Target, a GFA family protein from Halomonas: MPIVFCHCKTCRKAHAAPFAPTAGVLRENFRWIRGEEKLSSFESSQGKLRHFCSVCGTHLVAERPSQPHVILRVATLDEDPGVKPEAHIWSSHDVSWLEYEDVPIYQEWQPNR

Starting design, a 66-residue minibinder: MIRLARAPSGIVILVYPPNAKISPEVTARLAIYILLYSRYGKNPELREKIEKEIEKVIKEADKEEA

The site is a hydrophobic patch around target Phe30, Trp32, Leu60 and Leu77, flanked by charged residues such as Arg34 and Asp78. The binder's first strand makes backbone hydrogen bonds with target Thr76 and Asp78, and its second pairs with the target from Asn29 to Arg34. Two binder helices add contacts around target Ile33 and Arg34.

All structures here are predicted, and each effect comes from comparing computed interfaces, with nothing measured.

## Round 1

Problem: What does M1A+S9A+K49E do to the starting binder?

Solution: Predicted affinity is essentially unchanged. Binder Ala9 keeps serine's backbone hydrogen bond to target Lys38 and its contacts with Val55 and Cys56, suggesting that the hydroxyl is dispensable. Binder position 1 loses only a glancing contact, and 49 has no lasting one either way. The starting sequence remains the working design.

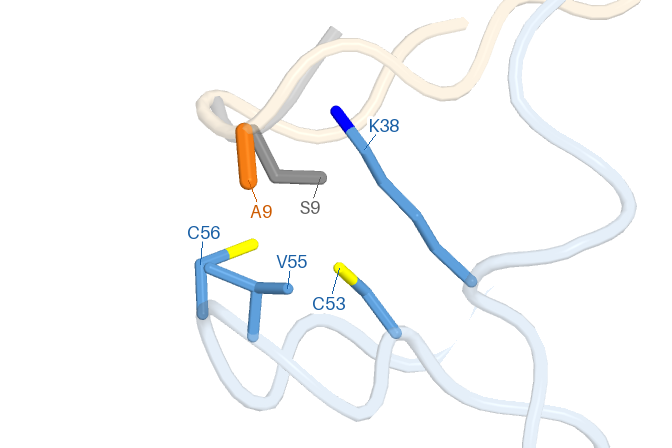
S9A is shown beside target Lys38, Val55 and Cys56, with the old side chain gray, the new one orange and the target blue. Throughout, dashed lines are the polar contacts of just the one model drawn; some don't hold up in repeat predictions, and the text doesn't count them.

## Round 2

Problem: How does A5L+R47F+E51D fare?

Solution: It is predicted to destabilize the complex greatly, and is dropped. No reliable binding arrangement emerges, so we must reason from the old contacts. Leucine may crowd the spot where binder Ala5 meets target Thr76 and Leu77. Both helix edits also alter neighbors of target Arg34, and the shorter aspartate may miss the salt bridge made by binder Glu51.

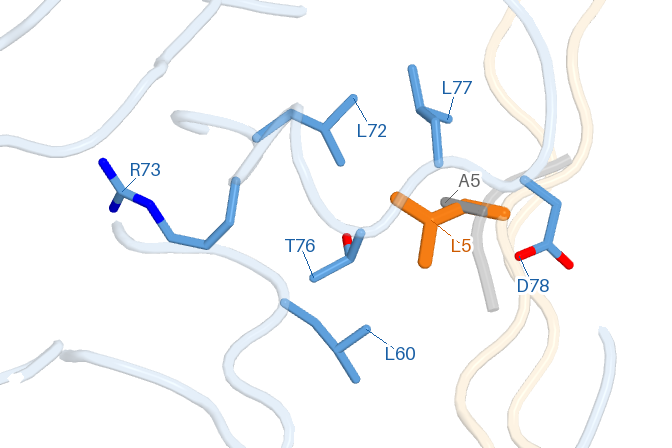
A5L appears among target Leu72, Thr76 and Leu77.

## Round 3

Problem: What would you expect from M1V+P8A+N19S?

Solution: Computed binding goes down sharply, and the working design stays. The variant's placement is uncertain. Binder Met1 only grazes the target and Asn19 has no lasting contact, whereas Pro8 rests on target Cys56. Losing proline's rigidity between the strands is a plausible cause, though not an isolated one.

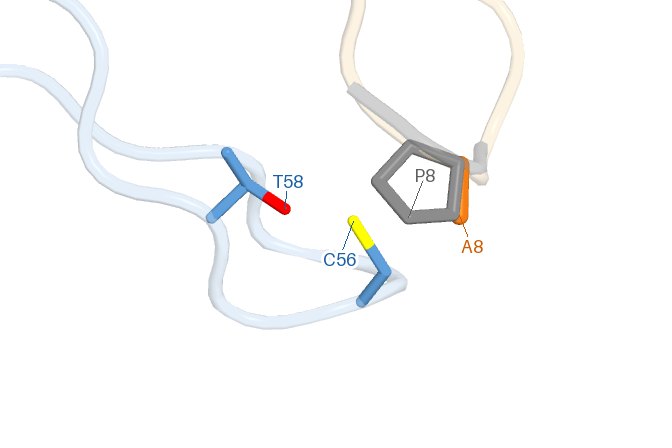
P8A is drawn with target Cys56 and Thr58.

## Round 4

Problem: Where does M1Q+A7S+S9A take us?

Solution: Predicted affinity decreases, and the edits are discarded. The new contacts cannot be trusted, but binder Ala7 originally lies against target Thr58 and Leu60. Since S9A seemed harmless in round 1, suspicion falls on putting a polar hydroxyl there, although M1Q may contribute.

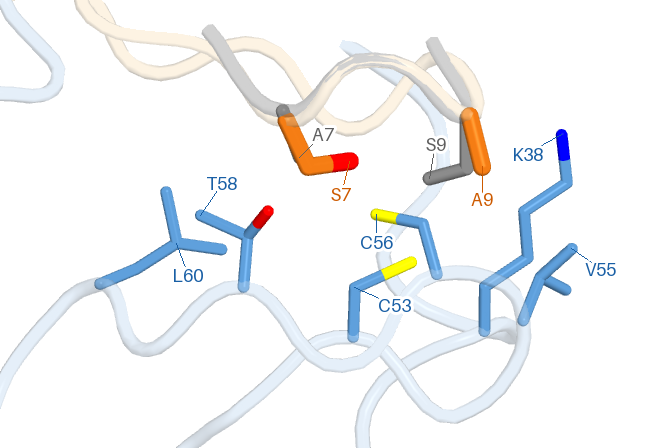
S9A and A7S appear near target Lys38, Cys56, Thr58 and Leu60.

## Round 5

Problem: What happens with R6W+L14Y+V15T?

Solution: This set is predicted to weaken binding severely and is left behind, with no dependable pose. Tryptophan cannot reproduce the salt bridge from binder Arg6 to target Asp78. Binder Leu14 and Val15 touch target Ile33 and Val25 respectively, hydrophobic partners that may suit the more polar replacements poorly.

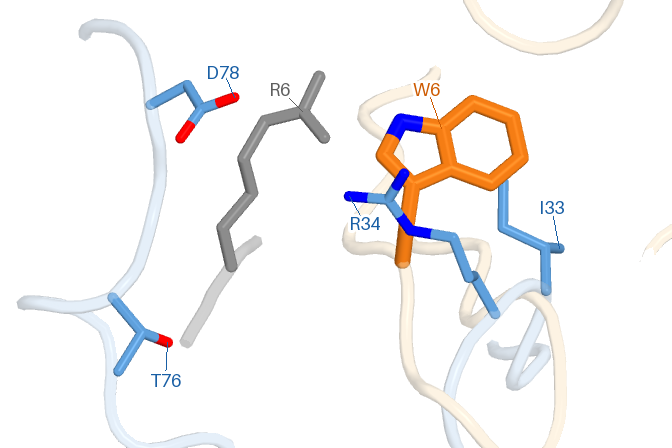
R6W, overlaid on the earlier design's pose, is shown with target Thr76 and Asp78.

## Round 6

Problem: How does the complex respond to L4E+V15E?

Solution: Predicted affinity falls steeply, so neither edit is kept. The variant cannot be placed with confidence. Binder Leu4 bonds through its backbone to target Asp78, so glutamate would bring negative charge near an acidic loop. At binder position 15, it would replace a hydrophobic contact with target Val25 by a charge that is costly to shield from water.

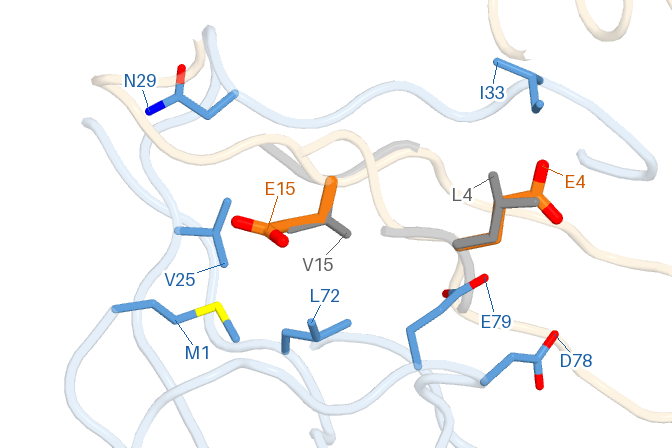
L4E and V15E are drawn with target Val25, Asp78 and Glu79.

## Round 7

Problem: What would you expect from S9G+K42D?

Solution: The pair is predicted to strengthen binding and enters the working design. Binder Gly9 keeps the backbone bond to target Lys38 while giving up contact with Val55 and Cys56. Binder Lys42 had no steady partner, but Asp42 forms a salt bridge with target Arg34, which also gains a hydrogen bond from the backbone of binder Gly41.

Elsewhere, binder Ala7 reaches target Cys53, binder Pro18 leaves target Met1, and binder Asp62 no longer sits near the like-charged target Glu79. Better charge matching is a likely explanation, but glycine may also ease the turn between the strands.

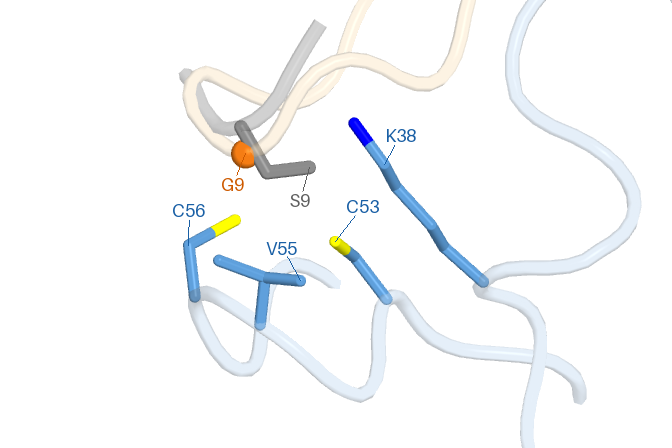
S9G appears beside target Lys38, Cys53, Val55 and Cys56.

## Round 8

Problem: What does M1Y+A7S do to this working design?

Solution: Computed binding goes down, and the pair is set aside. Binder Tyr1 touches target Gly82 as methionine did, and binder Ser7 retains alanine's contacts with target Cys53, Thr58 and Leu60. Binder Arg3 even gains target Leu77, so the contacts do not explain the loss. As in round 4, burying a hydroxyl may carry a cost.

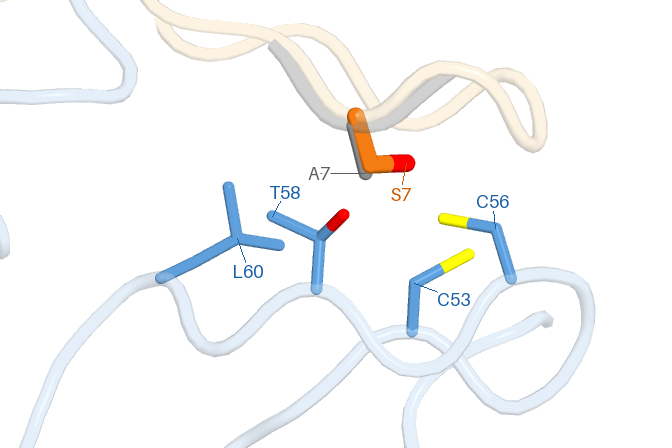
A7S is shown with target Cys53, Thr58 and Leu60.

## Round 9

Problem: How does A7Y+I13L+Y16S compare?

Solution: It is predicted to destabilize the complex markedly and is not adopted. Without a credible pose, several causes remain open. Tyrosine adds a ring and a hydroxyl at binder position 7, leucine reshapes the side chain lying on target Phe30, Trp32 and Leu60, and serine removes the ring that rested on target Asn29.

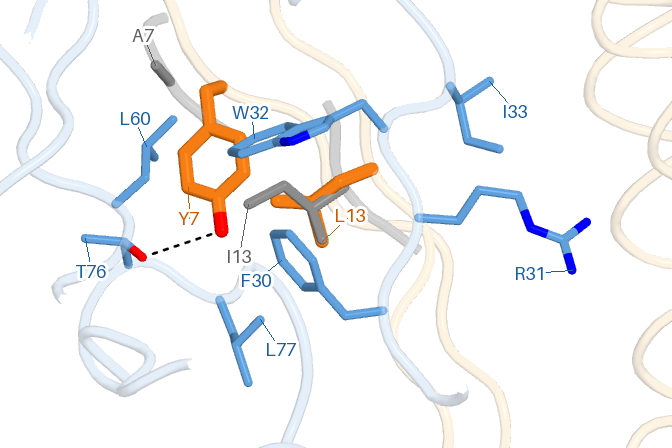
A7Y and I13L appear among target Phe30, Trp32, Leu60 and Thr76.

## Round 10

Problem: What follows from R6F+I11V+L14Y?

Solution: Predicted affinity decreases greatly, and the working design stands. No trustworthy complex is modelled. As in round 5, the charge facing target Asp78 disappears and tyrosine replaces binder Leu14. Valine also shortens binder Ile11, which nestles among target Trp32, Leu39, Cys53 and Leu60, and may leave a cavity.

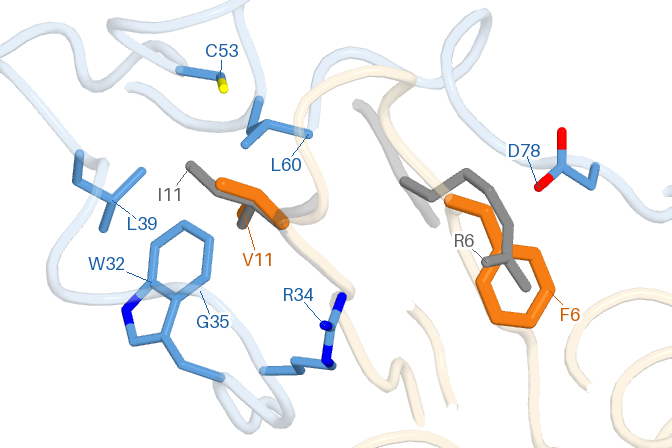
I11V and R6F are drawn with target Trp32, Leu39, Leu60 and Asp78.

## Round 11

Problem: Where does P17E+N19S+I54L take us?

Solution: Computed binding goes up sharply, and all three edits join the working design. Binder Pro17 only brushed target Asn29, whereas Glu17 settles against it as binder Tyr16 gives up its own packing there. Binder positions 19 and 54 have no steady target contact before or after.

Further away, binder Tyr37 gains a backbone hydrogen bond to target Arg34, binder Arg3 reaches target Leu77, and binder Met1 shifts from target Gly82 to target Met1. Removing proline may let the end of the second strand sit better, but no single edit can take the credit.

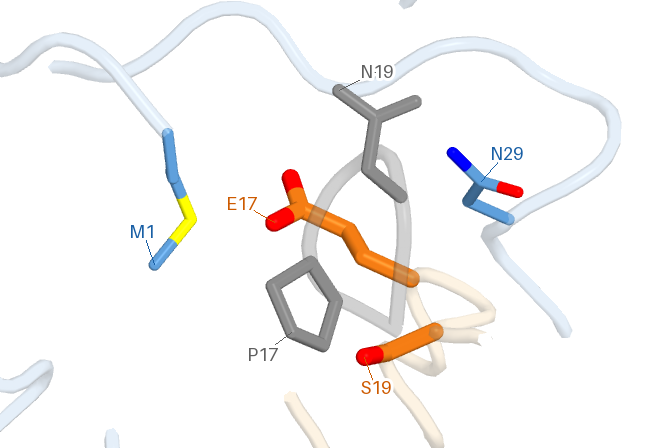
P17E and N19S are shown near target Met1 and Asn29.

## Round 12

Problem: What happens with L14K+E17Q+Y37W?

Solution: These edits are predicted to weaken binding greatly and are rejected. The binder's position becomes uncertain. Its Leu14 and Tyr37 both cover target Ile33, where a charged lysine or a bulkier tryptophan may fit badly. Glutamine beside target Asn29 looks milder, but its effect cannot be separated.

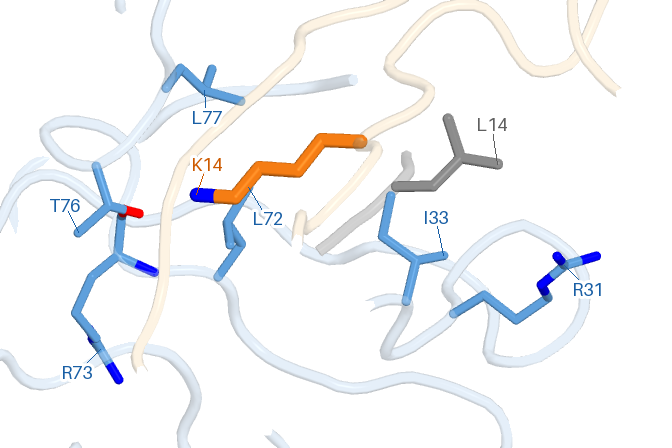
L14K, overlaid on the earlier design's pose, appears with target Arg31 and Ile33.

## Round 13

Problem: How does A7F+I13F fare?

Solution: Computed binding holds about level, and the working design is unchanged. Binder Phe7 keeps target Thr58 and Leu60 and trades Cys53 for Thr76. Binder Phe13 keeps target Phe30 and Trp32 and trades Leu60 for Leu72 and Leu77.

Meanwhile, binder Ala5 loses target Thr76 and Leu77, binder Arg6 exchanges its backbone bond with target Thr76 for one to Asp78, and binder Ser38 gains one to target Arg34. The patch apparently accepts both nonpolar rings, with gains and losses that may cancel.

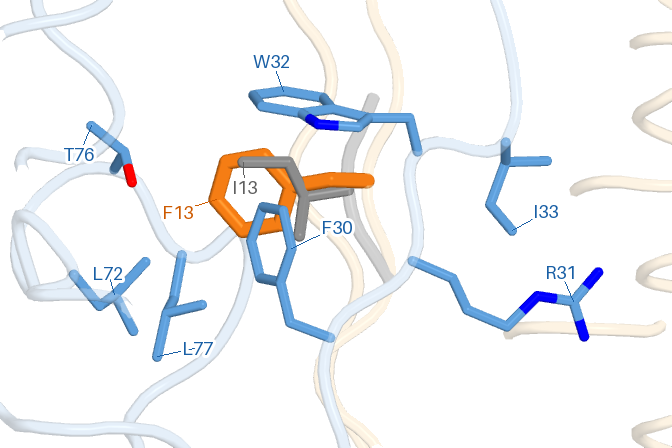
I13F is drawn among target Phe30, Trp32, Leu72 and Leu77.

## Round 14

Problem: What is the effect of A5Y+E17R+I34D?

Solution: Predicted affinity drops a long way, and the set is discarded. With no reliable pose, we can only infer why. Tyrosine may be too large where binder Ala5 meets target Thr76 and Leu77. Aspartate replaces binder Ile34's hydrophobic contact with target Ile33, and arginine reverses the charge beside target Asn29.

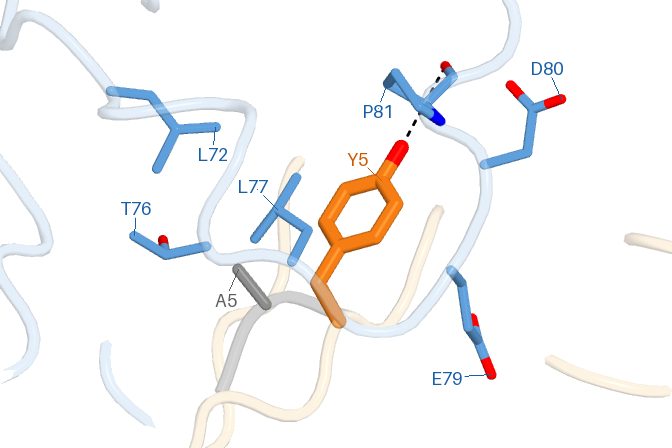
A5Y appears beside target Leu72, Thr76 and Leu77.

## Round 15

Problem: What would you expect from I13V+V15I?

Solution: The swap is predicted to destabilize the complex severely and is not kept. It yields no convincing arrangement despite preserving composition. Binder position 13 loses a carbon against target Phe30, Trp32 and Leu60, while binder position 15 gains one against target Val25. Shape therefore seems to matter beyond hydrophobicity, at one position or both.

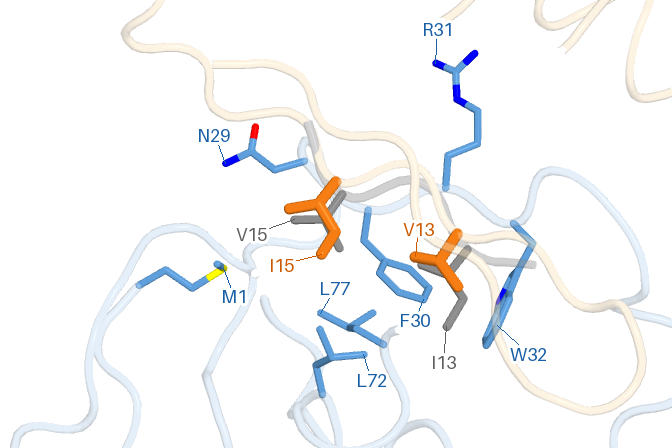
I13V and V15I are shown with target Asn29, Phe30 and Trp32.

## Round 16

Problem: How does the complex respond to P8V+L14M+S38H?

Solution: Computed binding goes down steeply, leaving the working design in place. The new contacts are unknown. Valine may loosen the binder's turn at target Cys56, methionine is more flexible than leucine against target Ile33, and histidine may crowd target Ile33 and Arg34, which binder Ser38 only skimmed.

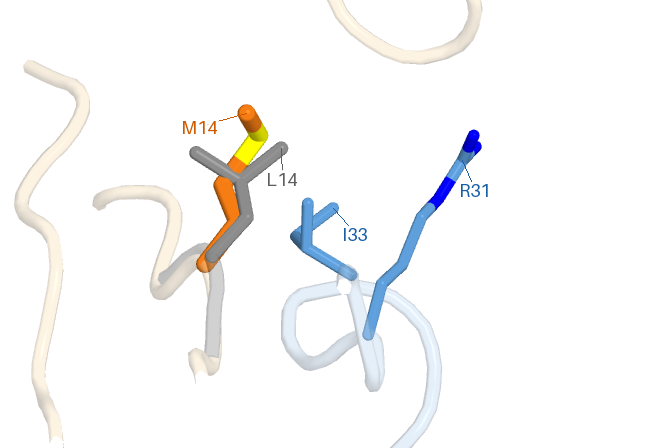
L14M is drawn with target Arg31 and Ile33.

## What the target wants

The best design comes from round 11 and carries S9G+P17E+N19S+K42D+I54L, with predicted affinity far above that of the start.

Final design: MIRLARAPGGIVILVYEPSAKISPEVTARLAIYILLYSRYGDNPELREKIEKELEKVIKEADKEEA

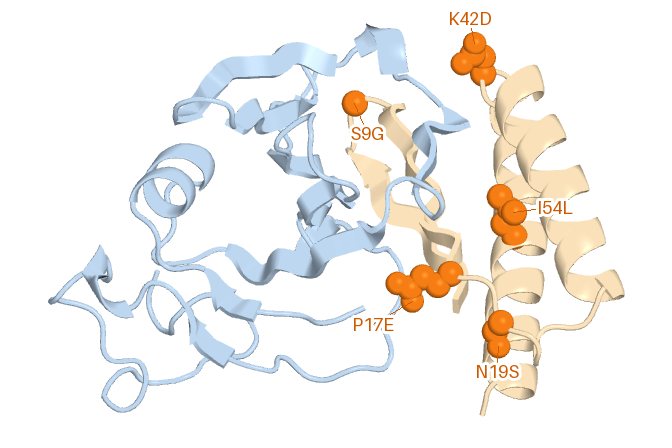
The whole final complex shows the target in pale blue, the binder in pale orange and the side chains changed from the start as orange spheres.

The predictions favor two binder strands held by backbone hydrogen bonds at positions 4, 6, 12, 14 and 16. Binder Ile11 and Ile13 cover the patch around target Trp32 and Leu60, binder Val15 meets target Val25, and binder Val12, Leu14, Ile34 and Tyr37 surround target Ile33. Binder position 5 appears best kept small, 7 nonpolar and 8 a proline. Paired phenylalanines at 7 and 13 are tolerated without benefit.

Around that core, the predictions favor complementary charges: binder Arg6 for target Asp78, and binder Asp42 for target Arg34. Binder Gly9 and Glu17 also belong to the favored sets.

They disfavor sets that shorten the core isoleucines, put hydroxyls or charges on hydrophobic contacts, or remove binder Arg6 or Pro8. Because every round combines edits, these preferences for individual positions remain inferences.